# Design review: a minibinder against the bacterial ferric uptake regulation protein

The binder covers a mostly helical surface of the ferric uptake regulation protein, with strands along one edge. Two tyrosines, an alanine and a leucine form a hydrophobic centre, surrounded by charged side chains.

Target sequence: MKLADKKELLQKYLHEKGLKSTVQRDDIIDTFFKANTHISLEELLKKVRRKNSKIGYATVYRTMKLLTECGIALERQFGDGQTRYEHIPDDSHHDHCICVKCGKIIEFENQKIEHLQKEIADKLNFTVNNHKLELYGLCSKCAD

The starting design, 66 residues long: DKYDRLERELKEKYSGDFEFFEEEKYEAEKREGGSEERVKFLEKLIKFVEKDFEYKLREIRRARNQ

This is the structural model for those sequences.
């Protein structure tokens, strides 16, 4: 899904909720989609403030909540209160291994898993819009 | 004066942010199946907002004393 398509999806979702676009929200969204890594609210705020220094934590939080609700961002939470966001790629997705001890995130993609998910959906006559696969365990450092 | 207005505007903006996050935390605490992790995240955010407010308030006061 291209950035323009993601923005159209968001605008439809905002309309359904009775919300209007704002310059501040647009600045946050553009900054988020230009990020290439898992990003925290603090990191996102710092980046956005380079463009608009008046933007605060509540505006960033509300924006990321909307993106997560409409399915164009994924939220990851850790036991120490850290939360990171990632956007869903256009033609691929990344599944995650999450270390339950240190919070390390190892991204992976496997076409065989994708194929099996499609086969299951087809057998059930189910239309899949997106999915979320997370494997929880210990990274190599924490296993020792 | 100019700096008194800046302090009032800053306090008003951050009062709204604090109220918002306290409400988000309250809702997270009440939600059935809610995550203790989300409450901890919101508590951490409230602390970051406090630090951000204190920093900006100090910047206004520093500029006043120049």
């Amino acid at each position: 899904m291209k950035l323009a398509d993601k923005k159209e999806l968001l605008q439809k979702y905002l309309h359904e909720k009775g919300l209007k676009s704002t310059v501040q929200r647009d600045d946050i969204i553009d900054t988020f989609f230009k990020a290439n890594t898992h990003i925290s609210l603090e990191e996102l705020l710092k980046k956005v403030r380079r463009k608009n220094s008046k933007i605060g934590y509540a505006t960033v939080y509300r924006t990321m909540k909307l993106l997560t609700e409409c399915g164009i961002a994924l939220e990851r939470q850790f036991g120490d209160g850290q939360t990171r966001y990632e956007h869903i790629p256009d033609d691929s997705h990344h599944d995650h291994c999450i270390c339950v001890k240190c919070g390390k995130i190892i991204e992976f993609e496997n076409q065989k898993i994708e194929h099996l998910q499609k086969e299951i959906a087809d057998k059930l006559n189910f239309t899949v819009n997106n999915h979320k696969l997370e494997l929880y365990g210990l990274c190599s450092k924490c296993a020792d | 004066d100019k700096y008194d207005r800046l302090e009032r505007e800053l306090k008003e903006k951050y009062s709204g942010d604090f109220e918002f996050f306290e409400e988000e935390k309250y809702e997270a605490e009440k939600r059935e199946g809610g995550s203790e992790e989300r409450v901890k995240f919101l508590e951490k955010l409230i602390k970051f907002v406090e630090k951000d407010f204190e920093y900006k308030l100090r910047e206004i006061r520093r500029a006043r004393n120049q």

The binder's first helix lays Phe20 and Phe21 across target Tyr57, Ala58 and Tyr61. Its second helix runs between salt bridges to target Glu75 and Arg49. All structures and binding effects here are computed, and none has been measured. Each mutant is built from and compared with the working design, the best one so far.

## 1. Position 31

Changing arginine 31 to alanine leaves predicted binding essentially unchanged. Neither side chain keeps a contact with the target from this binder loop, and the starting design stays in place.

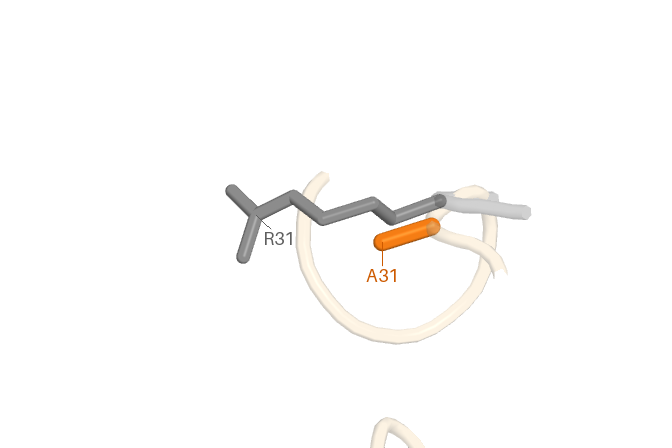
Arginine 31 to alanine, with the old side chain gray and the new one orange; target residues, blue in close-ups, are too distant to appear. Each close-up shows one of several predicted models, with close polar atoms joined by dashes; the text follows the consensus of the predictions, so the two can differ.

## 2. Positions 13, 17, 20 and 24

This mutant combines lysine 13 to glutamate, aspartate 17 to lysine, phenylalanine 20 to glutamine and glutamate 24 to tryptophan. It ranks far lower and is dropped. The original first-helix residues reach the target's Lys54 backbone, Ala58, Tyr61, Arg62 and Lys65. With all four replaced, the binder cannot be placed reliably, and no single mutation can be blamed.

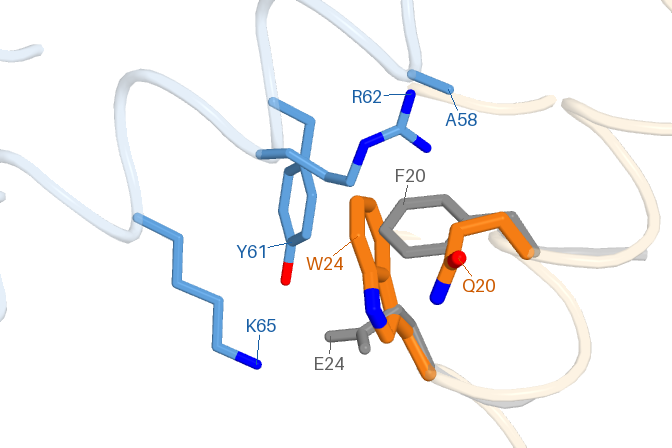
Phenylalanine 20 to glutamine and glutamate 24 to tryptophan, overlaid on the earlier pose beside target Ala58, Tyr61, Arg62 and Lys65.

## 3. Position 48

Phenylalanine 48 to glutamine is predicted to improve binding greatly. On the second helix, the phenylalanine lies against target Tyr57 and Glu42, offering the carboxylate no polar partner. Glutamine keeps the Tyr57 contact and hydrogen-bonds to Glu42, while binder Asp52 also settles against Tyr57. The gain may come from the new bond, the removal of a bulky ring, or both. This becomes the working design.

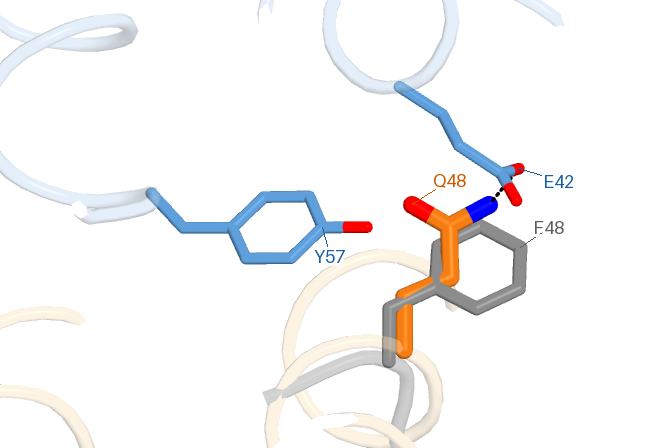
Phenylalanine 48 to glutamine, with target Glu42 and Tyr57.

## 4. Positions 14, 17, 41 and 45

Together, tyrosine 14 to alanine, aspartate 17 to asparagine, phenylalanine 41 to leucine and leucine 45 to phenylalanine sharply reduce predicted binding. The first two positions only graze the target, whereas the other two sit against its Tyr61. Crowding by a ring at binder position 45 is plausible, but there is no dependable model of the complex to check. None is kept.

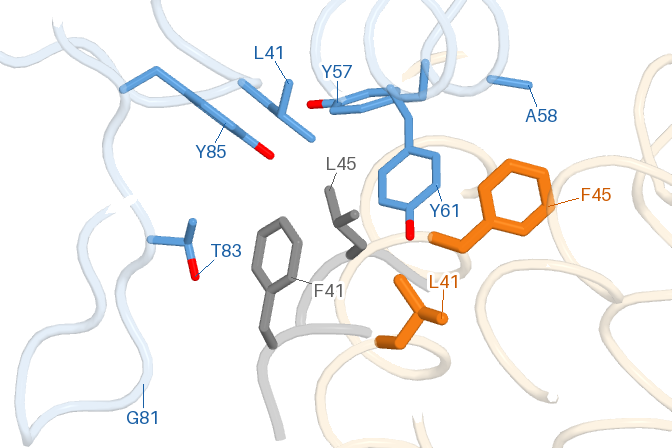
Phenylalanine 41 to leucine and leucine 45 to phenylalanine, overlaid near target Leu41, Tyr57, Tyr61 and Thr83.

## 5. Positions 48 and 56

With glutamine 48 to tyrosine and lysine 56 to asparagine, the design ranks lower. Tyrosine still meets target Tyr57 but loses the hydrogen bond to Glu42, and asparagine removes a positive charge near target Arg49 without forming a lasting contact. This fits the idea that rings suit position 48 poorly, although neither mutation is isolated. Both are set aside.

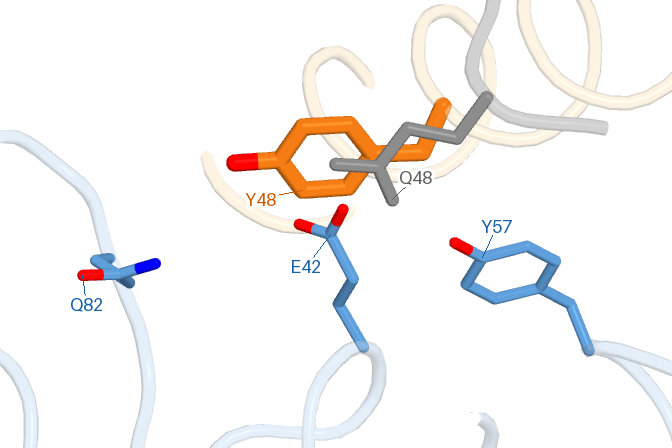
Glutamine 48 to tyrosine, with target Glu42, Tyr57 and Gln82.

## 6. Position 38

Arginine 38 to glutamate is expected to hurt binding. From the second helix, the arginine hydrogen-bonds to target Tyr61 and pairs with Glu75. Glutamate gives up both and turns to target Lys65, which loses its salt bridge with binder Glu24. The new pair apparently just displaces an existing one, so arginine stays.

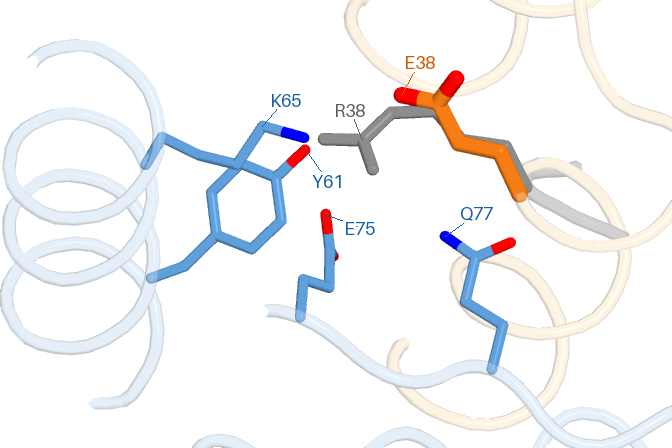
Arginine 38 to glutamate, among target Tyr61, Lys65, Glu75 and Gln77.

## 7. Positions 42 and 56

Pairing leucine 42 to tyrosine with lysine 56 to leucine is predicted to impair binding severely. No credible bound arrangement emerges, and the pair is dropped. Binder Leu42 rests on target Tyr61, where a tyrosine may be too large, though the change near target Arg49 could also contribute.

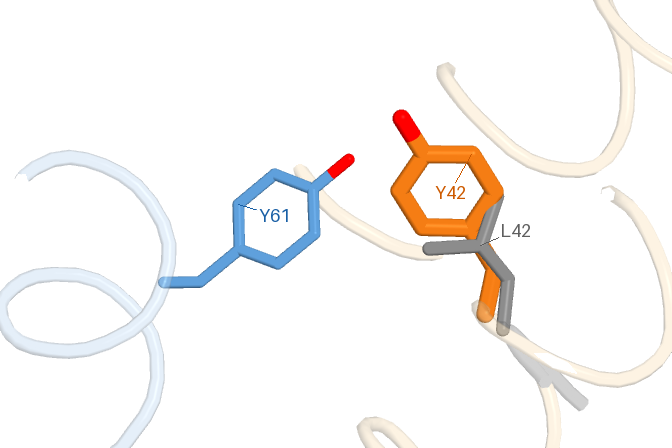
Leucine 42 to tyrosine, overlaid beside target Tyr61.

## 8. Position 17

Mutating aspartate 17 to tryptophan ranks far lower. The aspartate only brushes target Tyr57 and Ala58, yet with tryptophan the binder's placement becomes uncertain. There is probably no room for so large a ring: a light contact need not mean an empty pocket. Aspartate is retained.

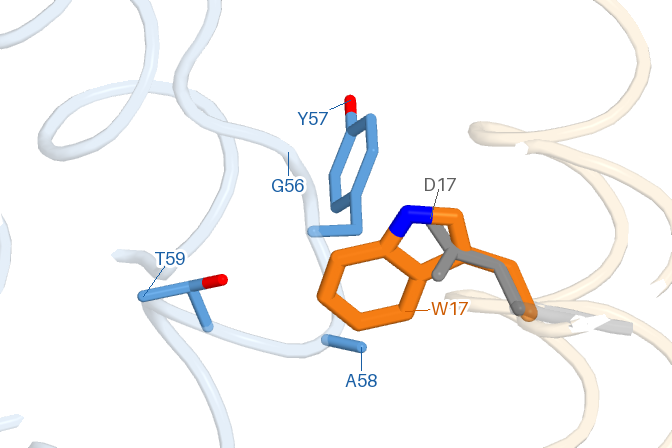
Aspartate 17 to tryptophan, overlaid near target Gly56, Tyr57, Ala58 and Thr59.

## 9. Position 21

When the mutation is phenylalanine 21 to alanine, predicted binding is greatly reduced. The first-helix ring spans target Tyr57, Ala58 and Tyr61, and without it the complex is not modelled reliably. A methyl group likely covers too little of this hydrophobic patch. The working design keeps Phe21.

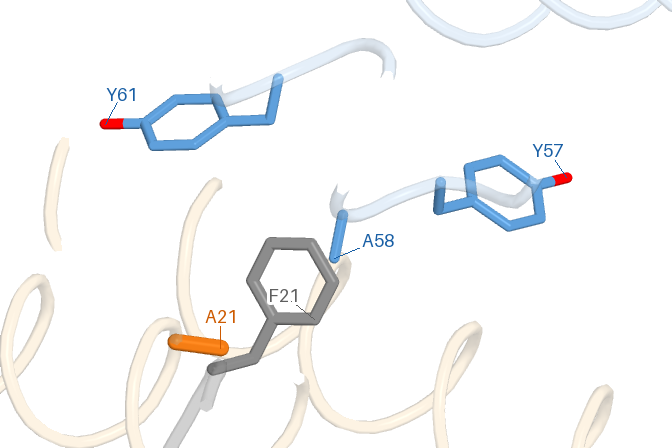
Phenylalanine 21 to alanine, facing target Tyr57, Ala58 and Tyr61.

## 10. Positions 20 and 41

Phenylalanine 20 to glutamate plus phenylalanine 41 to leucine is expected to hurt badly. Both rings contact target Tyr61, and binder Phe20 also covers target Ala58 and Arg62. Burying a charge there may be costly, but the mutant has no trustworthy pose and the two effects cannot be separated. It is discarded.

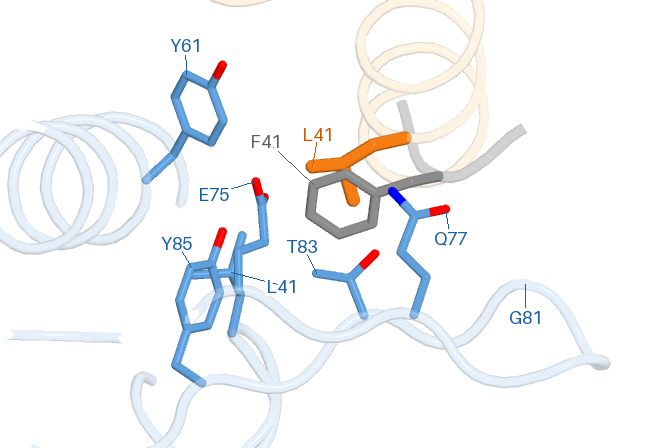
Phenylalanine 41 to leucine, near target Leu41, Tyr61 and Thr83.

## 11. Positions 21, 30, 48 and 56

This mutant carries phenylalanine 21 to leucine, lysine 30 to arginine, glutamine 48 to leucine and lysine 56 to arginine. It ranks about level and is not adopted.

Binder Leu21 holds only target Tyr61, binder Phe20 slips off Ala58, and position 30 remains uninvolved. Leu48 lies against target Glu42 and Tyr57 without a hydrogen bond. In exchange, binder Arg56 bonds to the target's Ser53 backbone, Lys44 pairs with target Glu42, and Glu24 leans on target Lys65. Gains and losses may cancel.

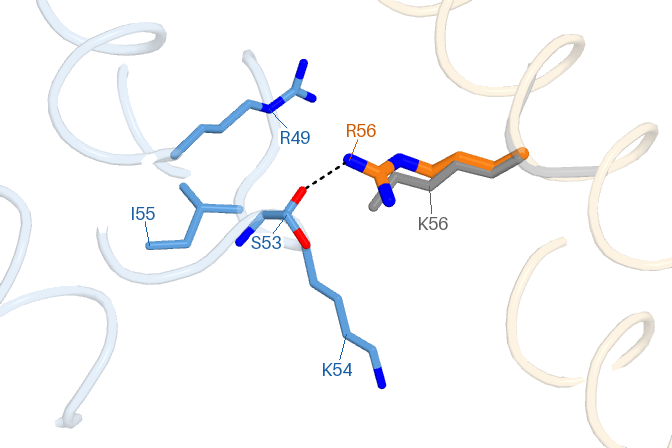
Lysine 56 to arginine, with the old binder laid onto the new pose near target Arg49 and Ser53.

## 12. Positions 17, 20, 38 and 48

Combining aspartate 17 to serine, phenylalanine 20 to methionine, arginine 38 to lysine and glutamine 48 to valine ranks far lower. The set alters two partners of target Tyr61 and removes the side chain that bonds to Glu42. With the binding geometry unresolved, the cause stays open, and nothing carries forward.

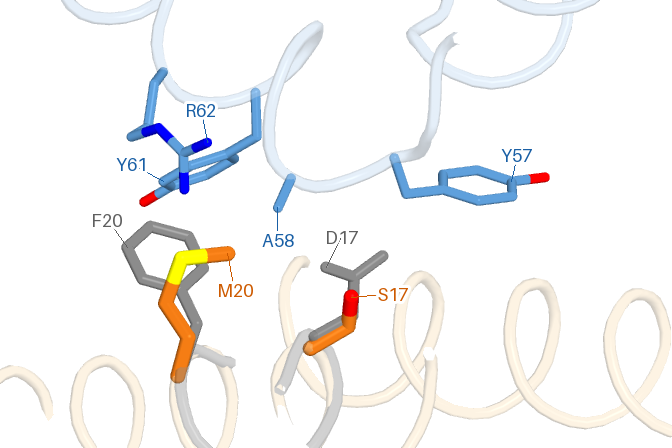
Phenylalanine 20 to methionine and aspartate 17 to serine, overlaid near target Tyr57, Ala58, Tyr61 and Arg62.

## 13. Positions 49 and 56

Valine 49 to threonine with lysine 56 to arginine is expected to help. On the second helix, threonine touches target Tyr57 more lightly than valine, and elsewhere binder Phe20 loses target Ala58. Arginine remains near the like-charged target Arg49 but adds a hydrogen bond to the Ser53 backbone, as in mutant 11. That bond is a plausible source of the gain, though it is never tested alone. Both mutations enter the working design.

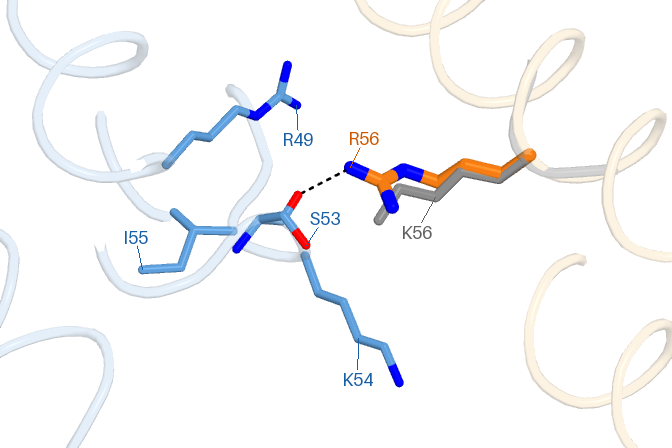
Lysine 56 to arginine, with the old binder superimposed on the new pose beside target Arg49, Ser53, Lys54 and Ile55.

## 14. Positions 20, 41, 44 and 52

Here the mutations are phenylalanine 20 to glutamine, phenylalanine 41 to leucine, lysine 44 to arginine and aspartate 52 to tyrosine. Predicted binding falls steeply. The binder gives up two rings on target Tyr61 and the acid that pairs with Arg49, while its Lys44 is only a marginal contact. Either loss could explain why no convincing complex appears. The set is dropped.

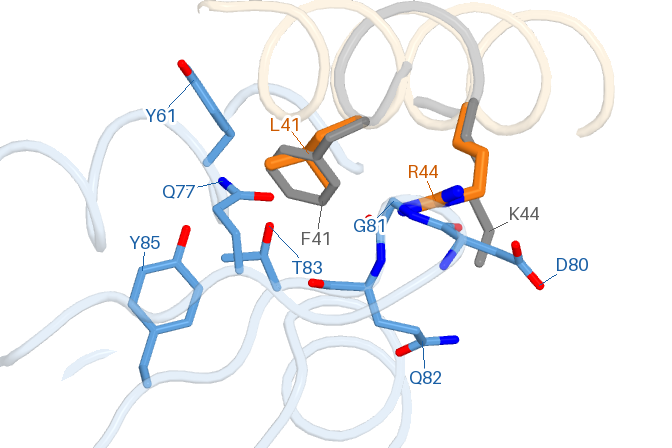
Phenylalanine 41 to leucine and lysine 44 to arginine, overlaid near target Tyr61, Gly81, Gln82 and Thr83.

## 15. Position 52

Aspartate 52 to threonine is predicted to impair binding greatly. The aspartate forms a salt bridge from the second helix to target Arg49, which neutral threonine cannot replace, and the pose becomes unreliable. The charge may matter all the more with binder Arg56 close to Arg49. Aspartate stays.

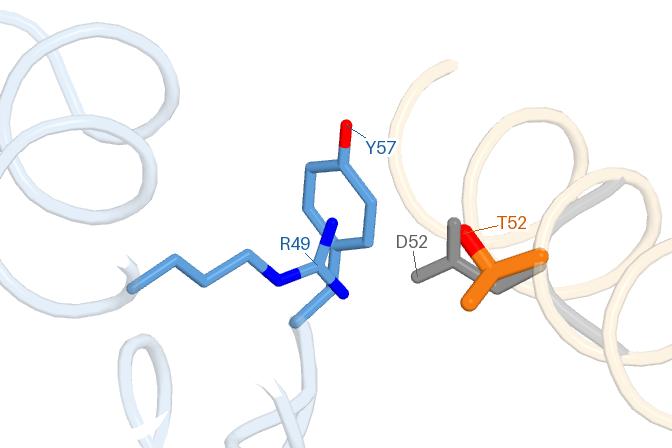
Aspartate 52 to threonine, overlaid beside target Arg49 and Tyr57.

## 16. Position 42

After changing leucine 42 to isoleucine, predicted binding is about the same. Contact with target Tyr61 becomes lighter, but a hydrophobic side chain of equal size seems sufficient. The working design is left as it is.

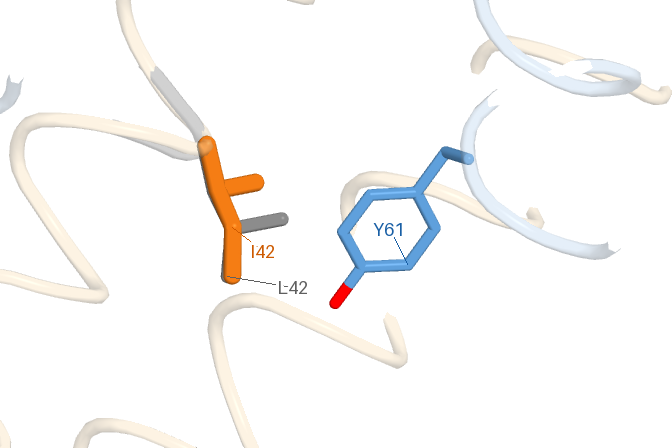
Leucine 42 to isoleucine, next to target Tyr61.

## 17. Positions 37, 41, 42 and 48

Glutamate 37 to alanine, phenylalanine 41 to leucine, leucine 42 to isoleucine and glutamine 48 to leucine together rank higher, and all four second-helix mutations are kept.

Ala37 rests against target Gln77, which the glutamate only skims. Binder Leu41 retains target Tyr61 and Thr83 but lets go of the target's Leu41 and Gly81. Ile42 meets target Tyr61, Leu48 trades the hydrogen bond to target Glu42 for packing, and binder Phe20 regains Ala58. No mutation can take sole credit, but leucine at position 41 is evidently tolerable, which suggests that its companions contribute to the earlier declines.

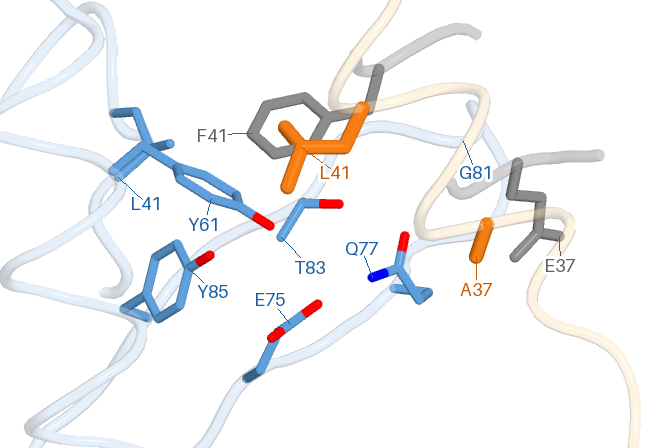
Phenylalanine 41 to leucine and glutamate 37 to alanine, with target Leu41, Tyr61, Gln77 and Thr83.

## What this target wants from a binder

Mutant 17 is the best design overall, ranking far higher than the start, with a confidently predicted interface.

Its sequence: DKYDRLERELKEKYSGDFEFFEEEKYEAEKREGGSEARVKLIEKLIKLTEKDFEYRLREIRRARNQ

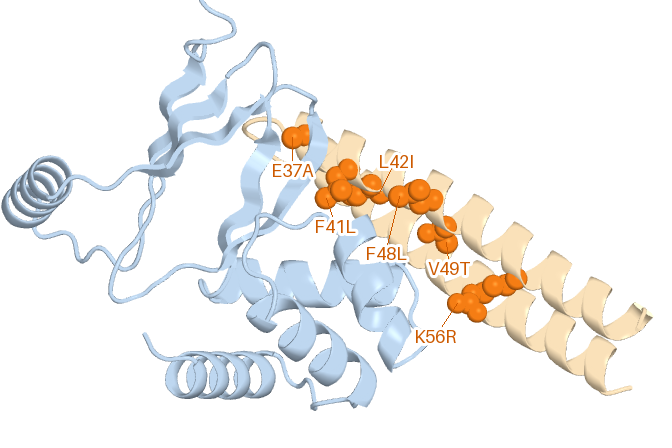
The whole final complex, with the target pale blue, the binder pale orange and side chains that differ from the start as orange spheres.

The predictions favor hydrophobic cover over target Tyr57, Ala58 and Tyr61, supplied by binder Phe20 and Phe21 and by leucine or isoleucine at positions 41, 42 and 45. Around this centre they favor complementary charges: binder Arg38 with target Glu75 and binder Asp52 with target Arg49, each supported by a single mutation. Binder Glu24 pairs with target Lys65 but is never changed alone. At binder position 48, glutamine or leucine appears preferable to a ring, while Ala37, Thr49 and Arg56 have support only in combination.

The predictions argue against great bulk at binder position 17, a tiny side chain at 21, reversed charge at 38 and loss of the acid at 52. Replacing Phe20 or putting rings at 42 or 45 also looks risky, though that evidence comes only from combined mutations.